The binder covers a largely hydrophobic surface on a STAS/SEC14 domain-containing protein from Planococcaceae, formed by helices and neighbouring loops and dotted with charged side chains.

Target sequence: MLSFFTSKDEQTFAIEVEGKVTKDDLKKFDNVVFEKFRNDQKFNVYAVIGDIDTPTAGAMFEELAIDAKRWSQYNKLAVVSEKDWLDKVSGALDKLPGVQAKHFPMDQMEAAWDWIKER

Starting binder, a 66-residue, three-helix miniprotein: DEADRIADEMLEEAIELARRFEGDRARLAALMGVYEAIYIYMQPDNPGAIRRARRRFRLFLRLLRR

Modelled complex:
Amino acid sequence: MLSFFTSKDEQTFAIEVEGKVTKDDLKKFDNVVFEKFRNDQKFNVYAVIGDIDTPTAGAMFEELAIDAKRWSQYNKLAVVSEKDWLDKVSGALDKLPGVQAKHFPMDQMEAAWDWIKER
Amino acid sequence: DEADRIADEMLEEAIELARRFEGDRARLAALMGVYEAIYIYMQPDNPGAIRRARRRFRLFLRLLRR
Repeated sequence: MLSFFTSKDEQTFAIEVEGKVTKDDLKKFDNVVFEKFRNDQKFNVYAVIGDIDTPTAGAMFEELAIDAKRWSQYNKLAVVSEKDWLDKVSGALDKLPGVQAKHFPMDQMEAAWDWIKER
Repeated sequence: DEADRIADEMLEEAIELARRFEGDRARLAALMGVYEAIYIYMQPDNPGAIRRARRRFRLFLRLLRR
């Protein structure tokens, strides 16, 4: 499940991801982006990742399609989670061109918002 | 842990793809490597999951070629 919650920044989507992420969840996210930003506008994502189930191959390919389409629009990706391996994933994403990605533990949610808002 | 090592190596391969090659295809291949590494991290005690992730990545790279 992918849910939106109140963002502390006008150019940032705040999402919570928990349980099973479906193709429909990813399409809903993509539609919300489409409704709020033009294709040439950048935005940030503040993602709180809880306990997630293994996605289907279809859901993985849907996320790939969305991220490939919108990669140039991503600016900062803040990943808030207790999963230590997301630190490694965020580090890898941060090395890809055009995006900054950083992992924060669950007790540092405010620090993650501070990082998002840095000029 | 063996799963963590394989996922770590896949992340390194994804970064290398993004560094050595430019353009949308390189980015797509790198993102696929990252997603398959995530899949492995989520199932550390499942050798079948590791094999499937590596096979999907290889197939995806083959499909990107012209």

The binder's first helix lies against target Lys88, Ala92 and Lys95. Its second runs from target Trp71 to Trp85 and the Ile52–Pro55 loop, and its third touches target Leu64. All structures and effects described here are computed, not measured.

Each candidate makes two substitutions in the reference, the best binder so far, which is initially the starting design.

## Candidate 1

Predicted binding by the p.Glu36Val, p.Phe60Trp variant trails that of the reference. Binder Glu36 only grazes target Met60, whereas binder Phe60 rests on target Leu64. Neither replacement holds a steady contact, and the second helix loses target Phe61 and Ala68, perhaps because tryptophan's bulk unsettles it.

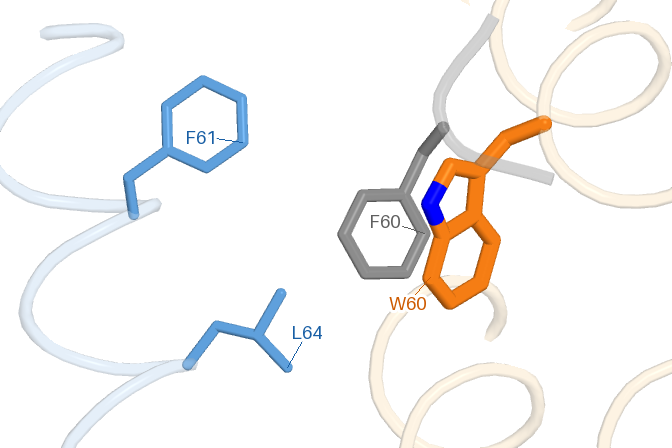
Binder p.Phe60Trp, with the old side chain gray, the new one orange, and target Phe61 and Leu64 blue. Dashes in these pictures mark polar contacts in a single prediction; the text follows the consensus of the predictions, so the two can differ.

## Candidate 2

With p.Tyr41Val and p.Met42Ile, predicted binding goes down sharply. In the second helix, position 41 keeps target Trp85 but loses Lys88 and Val89, while position 42 loses target Asp53, Thr54 and Pro55. The shorter, branched side chains probably cannot span these surfaces.

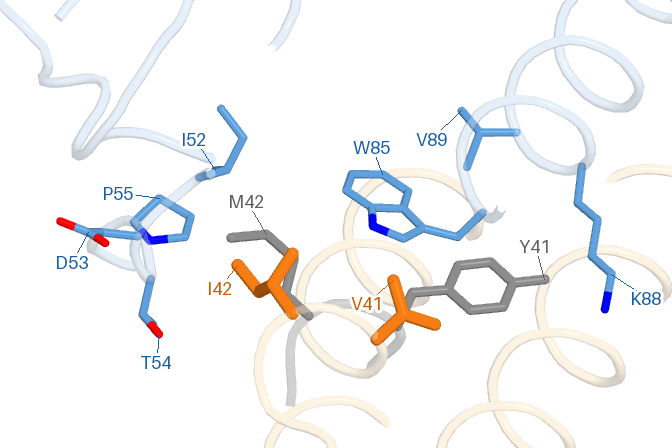
Binder p.Tyr41Val and p.Met42Ile with target Ile52–Pro55, Trp85, Lys88 and Val89.

## Candidate 3

Carrying p.Leu31Pro and p.Gln43Ser, the design is expected to bind more weakly than the reference. Binder Pro31 keeps target Leu64 but gives up Asp67 and Trp71, and Ser43, in a binder loop, loosens the contact with target Thr54. Proline, lacking a backbone hydrogen-bond donor, may also distort the second helix.

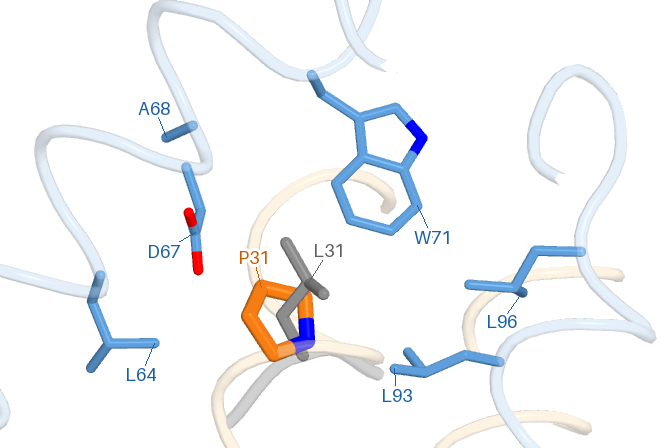
Binder p.Leu31Pro with target Leu64, Asp67 and Trp71.

## Candidate 4

Modelled binding by the p.Leu11Arg, p.Glu36Val variant falls far behind that of the reference. The contacts do not explain this: first-helix Arg11 still meets target Lys88 and Ala92, and binder Val36 still brushes target Met60. A positive charge beside that lysine may be costly.

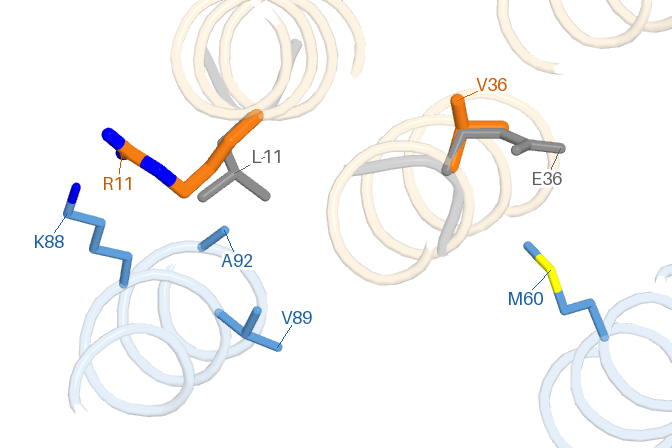
Binder p.Leu11Arg and p.Glu36Val with target Met60, Lys88 and Ala92.

## Candidate 5

With p.Ile15Val and p.Val34Tyr, computed binding goes down. First-helix Val15 retains target Ala92 and Lys95. Second-helix Tyr34 keeps target Leu93, adds Ala92 and Leu96, and hydrogen-bonds to the Ala92 backbone. These gains leave the decline unexplained, though the ring may be awkward to accommodate.

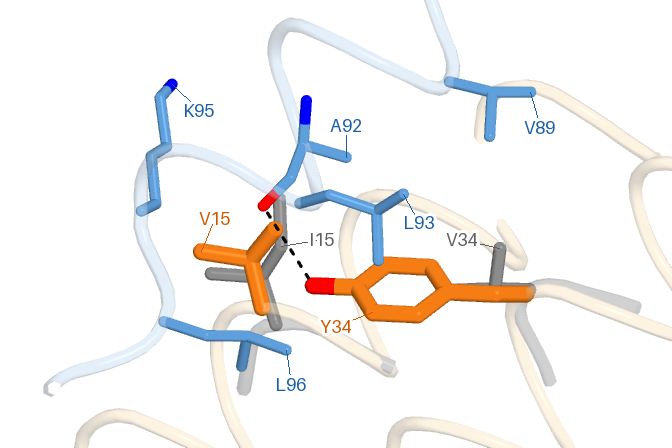
Binder p.Ile15Val and p.Val34Tyr with target Ala92, Leu93, Lys95 and Leu96.

## Candidate 6

Bearing p.Leu31Phe and p.Tyr35Asn, the design is predicted to be a weaker binder than the reference. Binder Phe31 loses target Leu64. One turn along, the original Tyr35 lies against target Glu63 and Leu64 and hydrogen-bonds to Asp67. Asparagine, apparently too short, loses the bond and most of that packing.

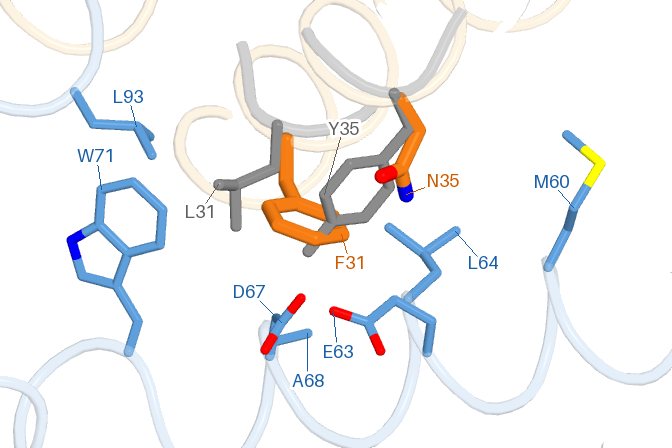
Binder p.Leu31Phe and p.Tyr35Asn with target Glu63, Leu64, Asp67 and Trp71.

## Candidate 7

Predicted binding by the p.Glu36Ile, p.Tyr41Met variant lags far behind that of the reference. The binder cannot be placed reliably, so its new contacts are unknown. Removing the Tyr41 ring from against target Trp85, Lys88 and Val89 is a plausible cause.

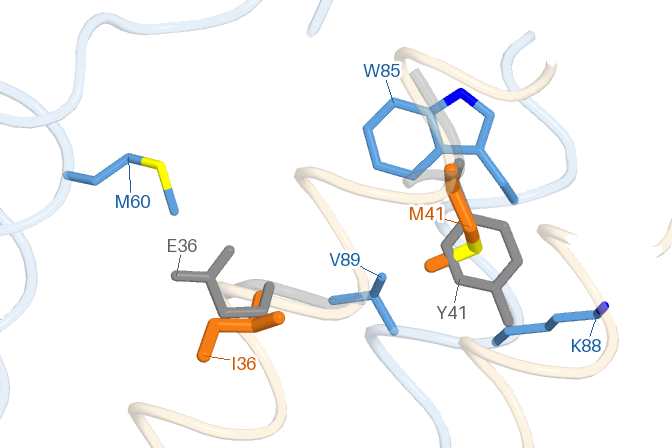
Binder p.Glu36Ile and p.Tyr41Met with target Met60, Trp85, Lys88 and Val89.

## Candidate 8

With p.Asp8Glu and p.Tyr39Glu, predicted binding stays about level, and the reference stands. First-helix Glu8, still acidic, preserves the salt bridge to target Lys88. Second-helix Glu39 keeps target Thr54 but loses Met60, suggesting that a ring is dispensable here.

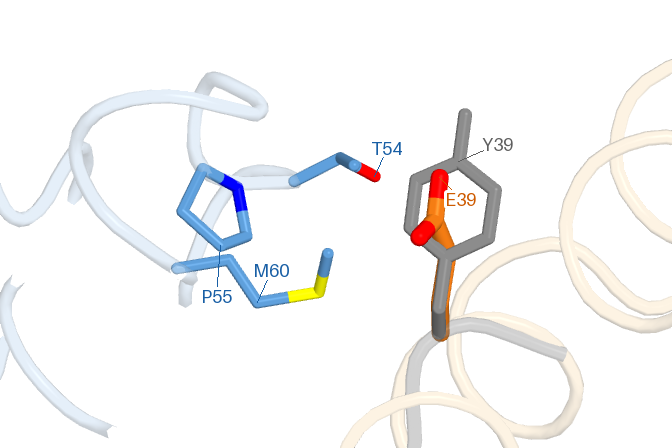
Binder p.Tyr39Glu with target Thr54, Pro55 and Met60.

## Candidate 9

Carrying p.Glu16Asp and p.Leu28Arg, the design is expected to bind more strongly than the reference. Binder position 16 has no lasting target contact before or after. Arg28, early in the second helix, meets target Leu64 and Ala68 as leucine does, presumably through its hydrocarbon stem. Binder Glu36 and Arg56 now settle against target Met60, so the benefit may be indirect. Both substitutions enter the new reference.

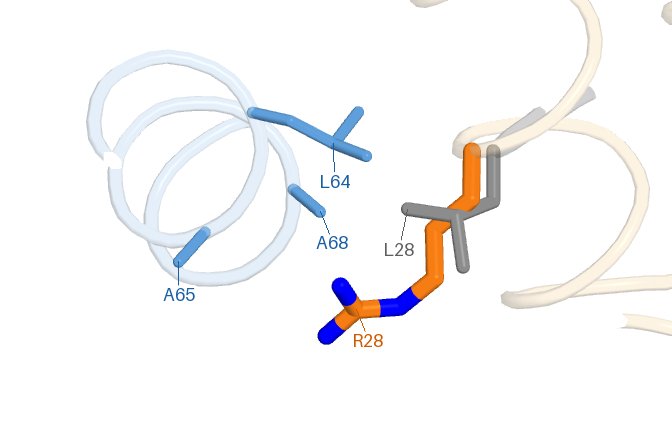
Binder p.Leu28Arg with target Leu64, Ala65 and Ala68.

## Candidate 10

Computed binding by the p.Ile15Val, p.Val34Ile variant resembles that of the reference, which is retained. Binder Val15 keeps its partners, and Ile34 touches target Ala92 as well as Leu93. These one-carbon changes preserve hydrophobic character and seem tolerated together.

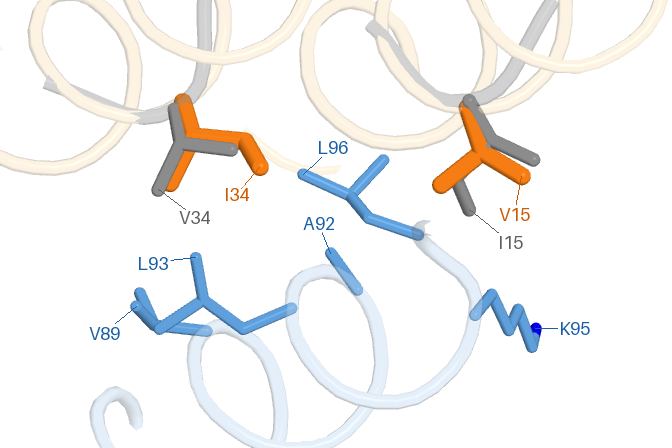
Binder p.Ile15Val and p.Val34Ile with target Ala92, Leu93 and Lys95.

## Candidate 11

With p.Ile38Leu and p.Met42Val, modelled binding drops. Both second-helix positions still touch target Trp85, but Leu38 loses target Val89, and Val42 loses target Asp53 and Pro55. Shape and reach appear to matter here beyond hydrophobicity alone.

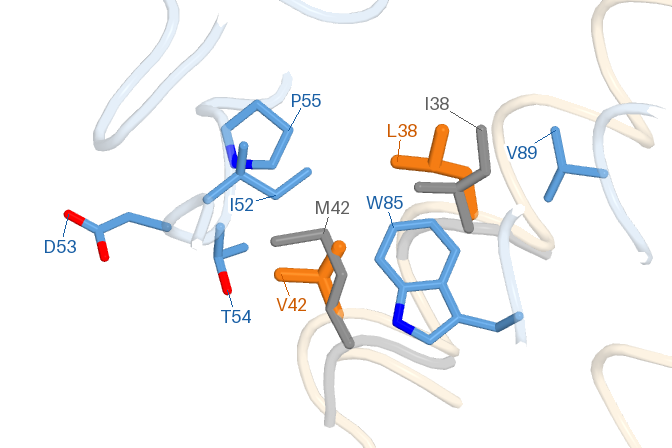
Binder p.Ile38Leu and p.Met42Val with target Ile52–Pro55, Trp85 and Val89.

## Candidate 12

Bearing p.Leu11Met and p.Ala14Met, the design is predicted to be a much weaker binder than the reference. Binder Met11 keeps target Lys88 and Ala92, while Met14 loses alanine's glancing contact with target Leu96. Elsewhere, packing against target Met60 and Phe61 thins, so the altered first helix may shift the bundle.

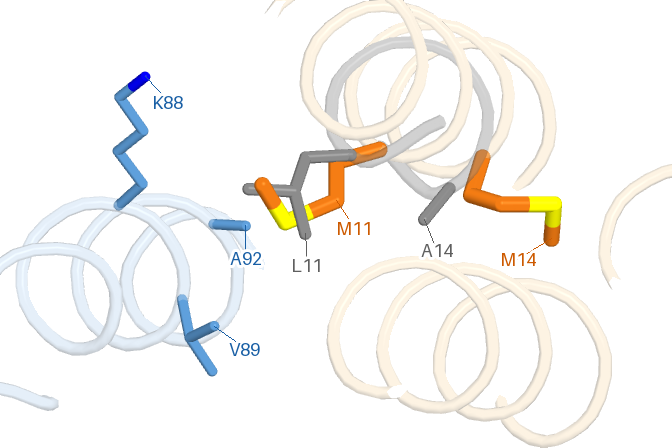
Binder p.Leu11Met and p.Ala14Met with target Lys88, Val89 and Ala92.

## Candidate 13

Predicted binding by the p.Tyr35Glu, p.Met42Tyr variant falls short of that of the reference. Binder Glu35 loses the hydrogen bond to target Asp67 and moves onto target Phe61 and Ile66, where nearby Glu62 may repel it. Binder Tyr42 keeps target Thr54 and Trp85 but trades Ile52, Asp53 and Pro55 for Ala57 and Lys83.

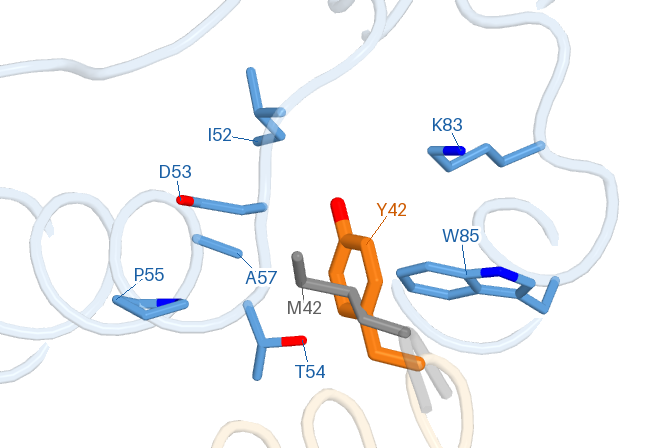
Binder p.Met42Tyr with target Ile52–Pro55, Ala57, Lys83 and Trp85.

## Candidate 14

With p.Arg28Phe and p.Met42Trp, computed binding declines. Binder Phe28 adds target Phe61. Binder Trp42 hydrogen-bonds to the backbone of target Ile52 but loses Asp53, Thr54 and Pro55. A rigid ring may follow this loop less well than flexible methionine, although reduced packing at target Met60 and Leu96 could also contribute.

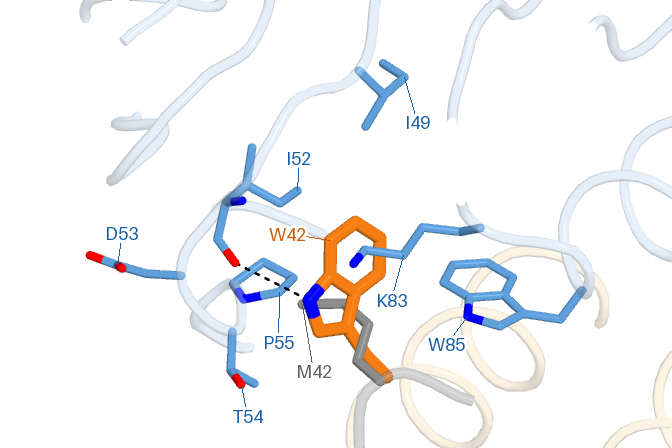
Binder p.Met42Trp with target Ile52–Pro55 and Trp85.

## Candidate 15

Carrying p.Leu31Phe and p.Tyr41Leu, the design is expected to bind far more weakly than the reference. Binder Phe31 retains leucine's partners, whereas Leu41 loses target Val89. Contacts elsewhere with target Met60 and Leu96 also disappear. As in candidates 2 and 7, the missing tyrosine is a likely contributor.

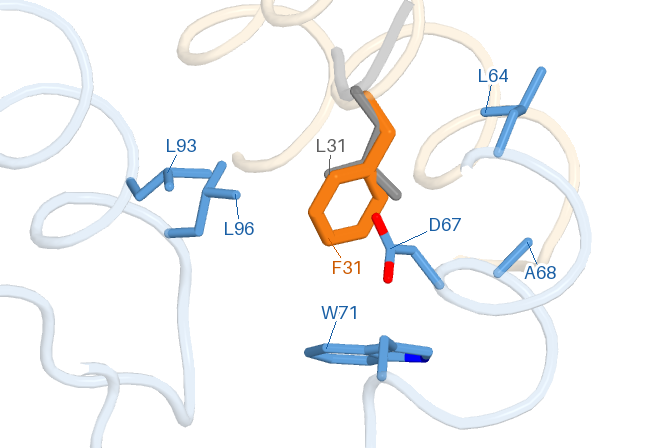
Binder p.Leu31Phe with target Leu64, Asp67 and Trp71.

## Candidate 16

Predicted binding by the p.Ile15Val, p.Tyr39Met variant surpasses that of the reference. Binder Val15 keeps its partners, while Met39 adds target Pro55 to Thr54 and Met60. Binder Met32 and Tyr35 also reach target Met60, and binder Leu11 reaches target Val89. Flexible methionine may let the surfaces fit more closely, though its effect is not isolated. This candidate becomes the reference.

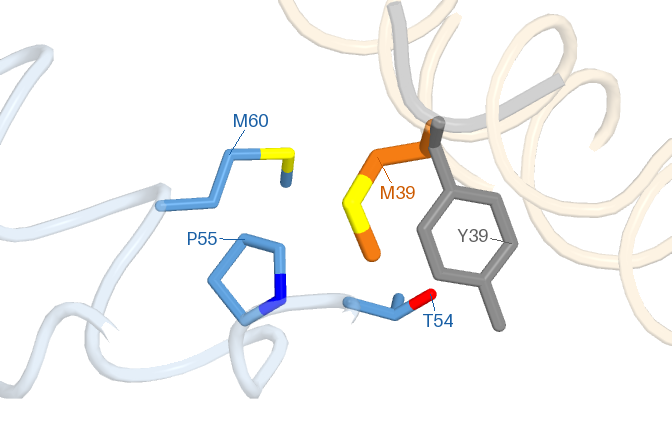
Binder p.Tyr39Met with target Thr54, Pro55 and Met60.

## Candidate 17

With p.Arg19Gln and p.Arg52Ser, modelled binding stays roughly put, and neither is kept. First-helix Gln19 removes a positive charge near target Lys95, which it only skims. Third-helix position 52 has no stable target contact either way. The like-charge pairing apparently costs little.

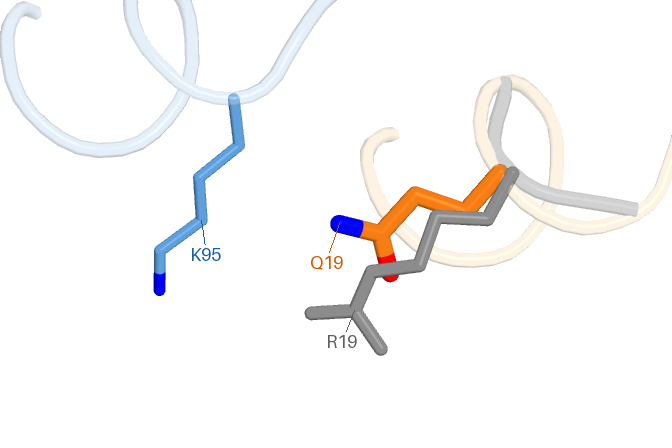
Binder p.Arg19Gln with target Lys95.

## What the target wants

Candidate 16 is the best design overall, predicted to bind better than the start and carrying p.Ile15Val, p.Glu16Asp, p.Leu28Arg and p.Tyr39Met.

Final sequence: DEADRIADEMLEEAVDLARRFEGDRARRAALMGVYEAIMIYMQPDNPGAIRRARRRFRLFLRLLRR

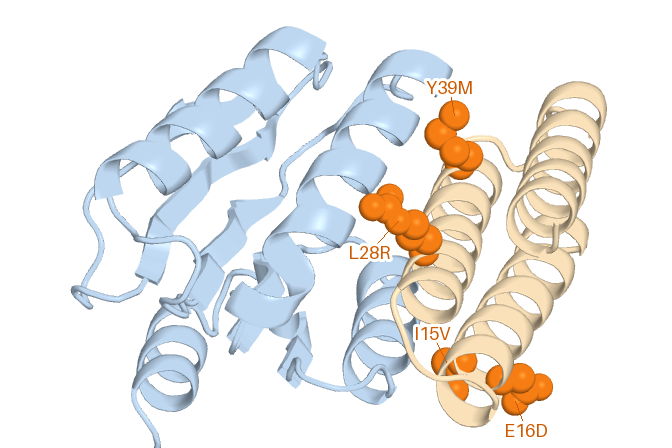
The final complex, with the target pale blue, the binder pale orange and side chains that differ from the start as orange spheres.

Because substitutions come in pairs, preferences at single positions are inferences. The predictions favor a largely hydrophobic second helix as the core of the interface. They favor aromatic Tyr41 over target Trp85, Lys88 and Val89, branched Ile38 beside it, and flexible Met39 and Met42 along the target's Ile52–Pro55 loop. Binder Leu31 spans target Leu64 and Trp71, while binder Tyr35 supplies both packing and a hydrogen bond to target Asp67.

In the first helix, they favor Leu11 and an acidic residue at position 8 against target Lys88, with small Ala14 nearby. Valine or isoleucine suits binder positions 15 and 34, and arginine suits position 28.

The predictions weigh most heavily against designs that replace binder Tyr41 or Leu11. They also argue for avoiding branched or aromatic residues at binder position 42, shorter polar or acidic ones at 35, proline or phenylalanine at 31, and much added bulk at 14, 34 or 60.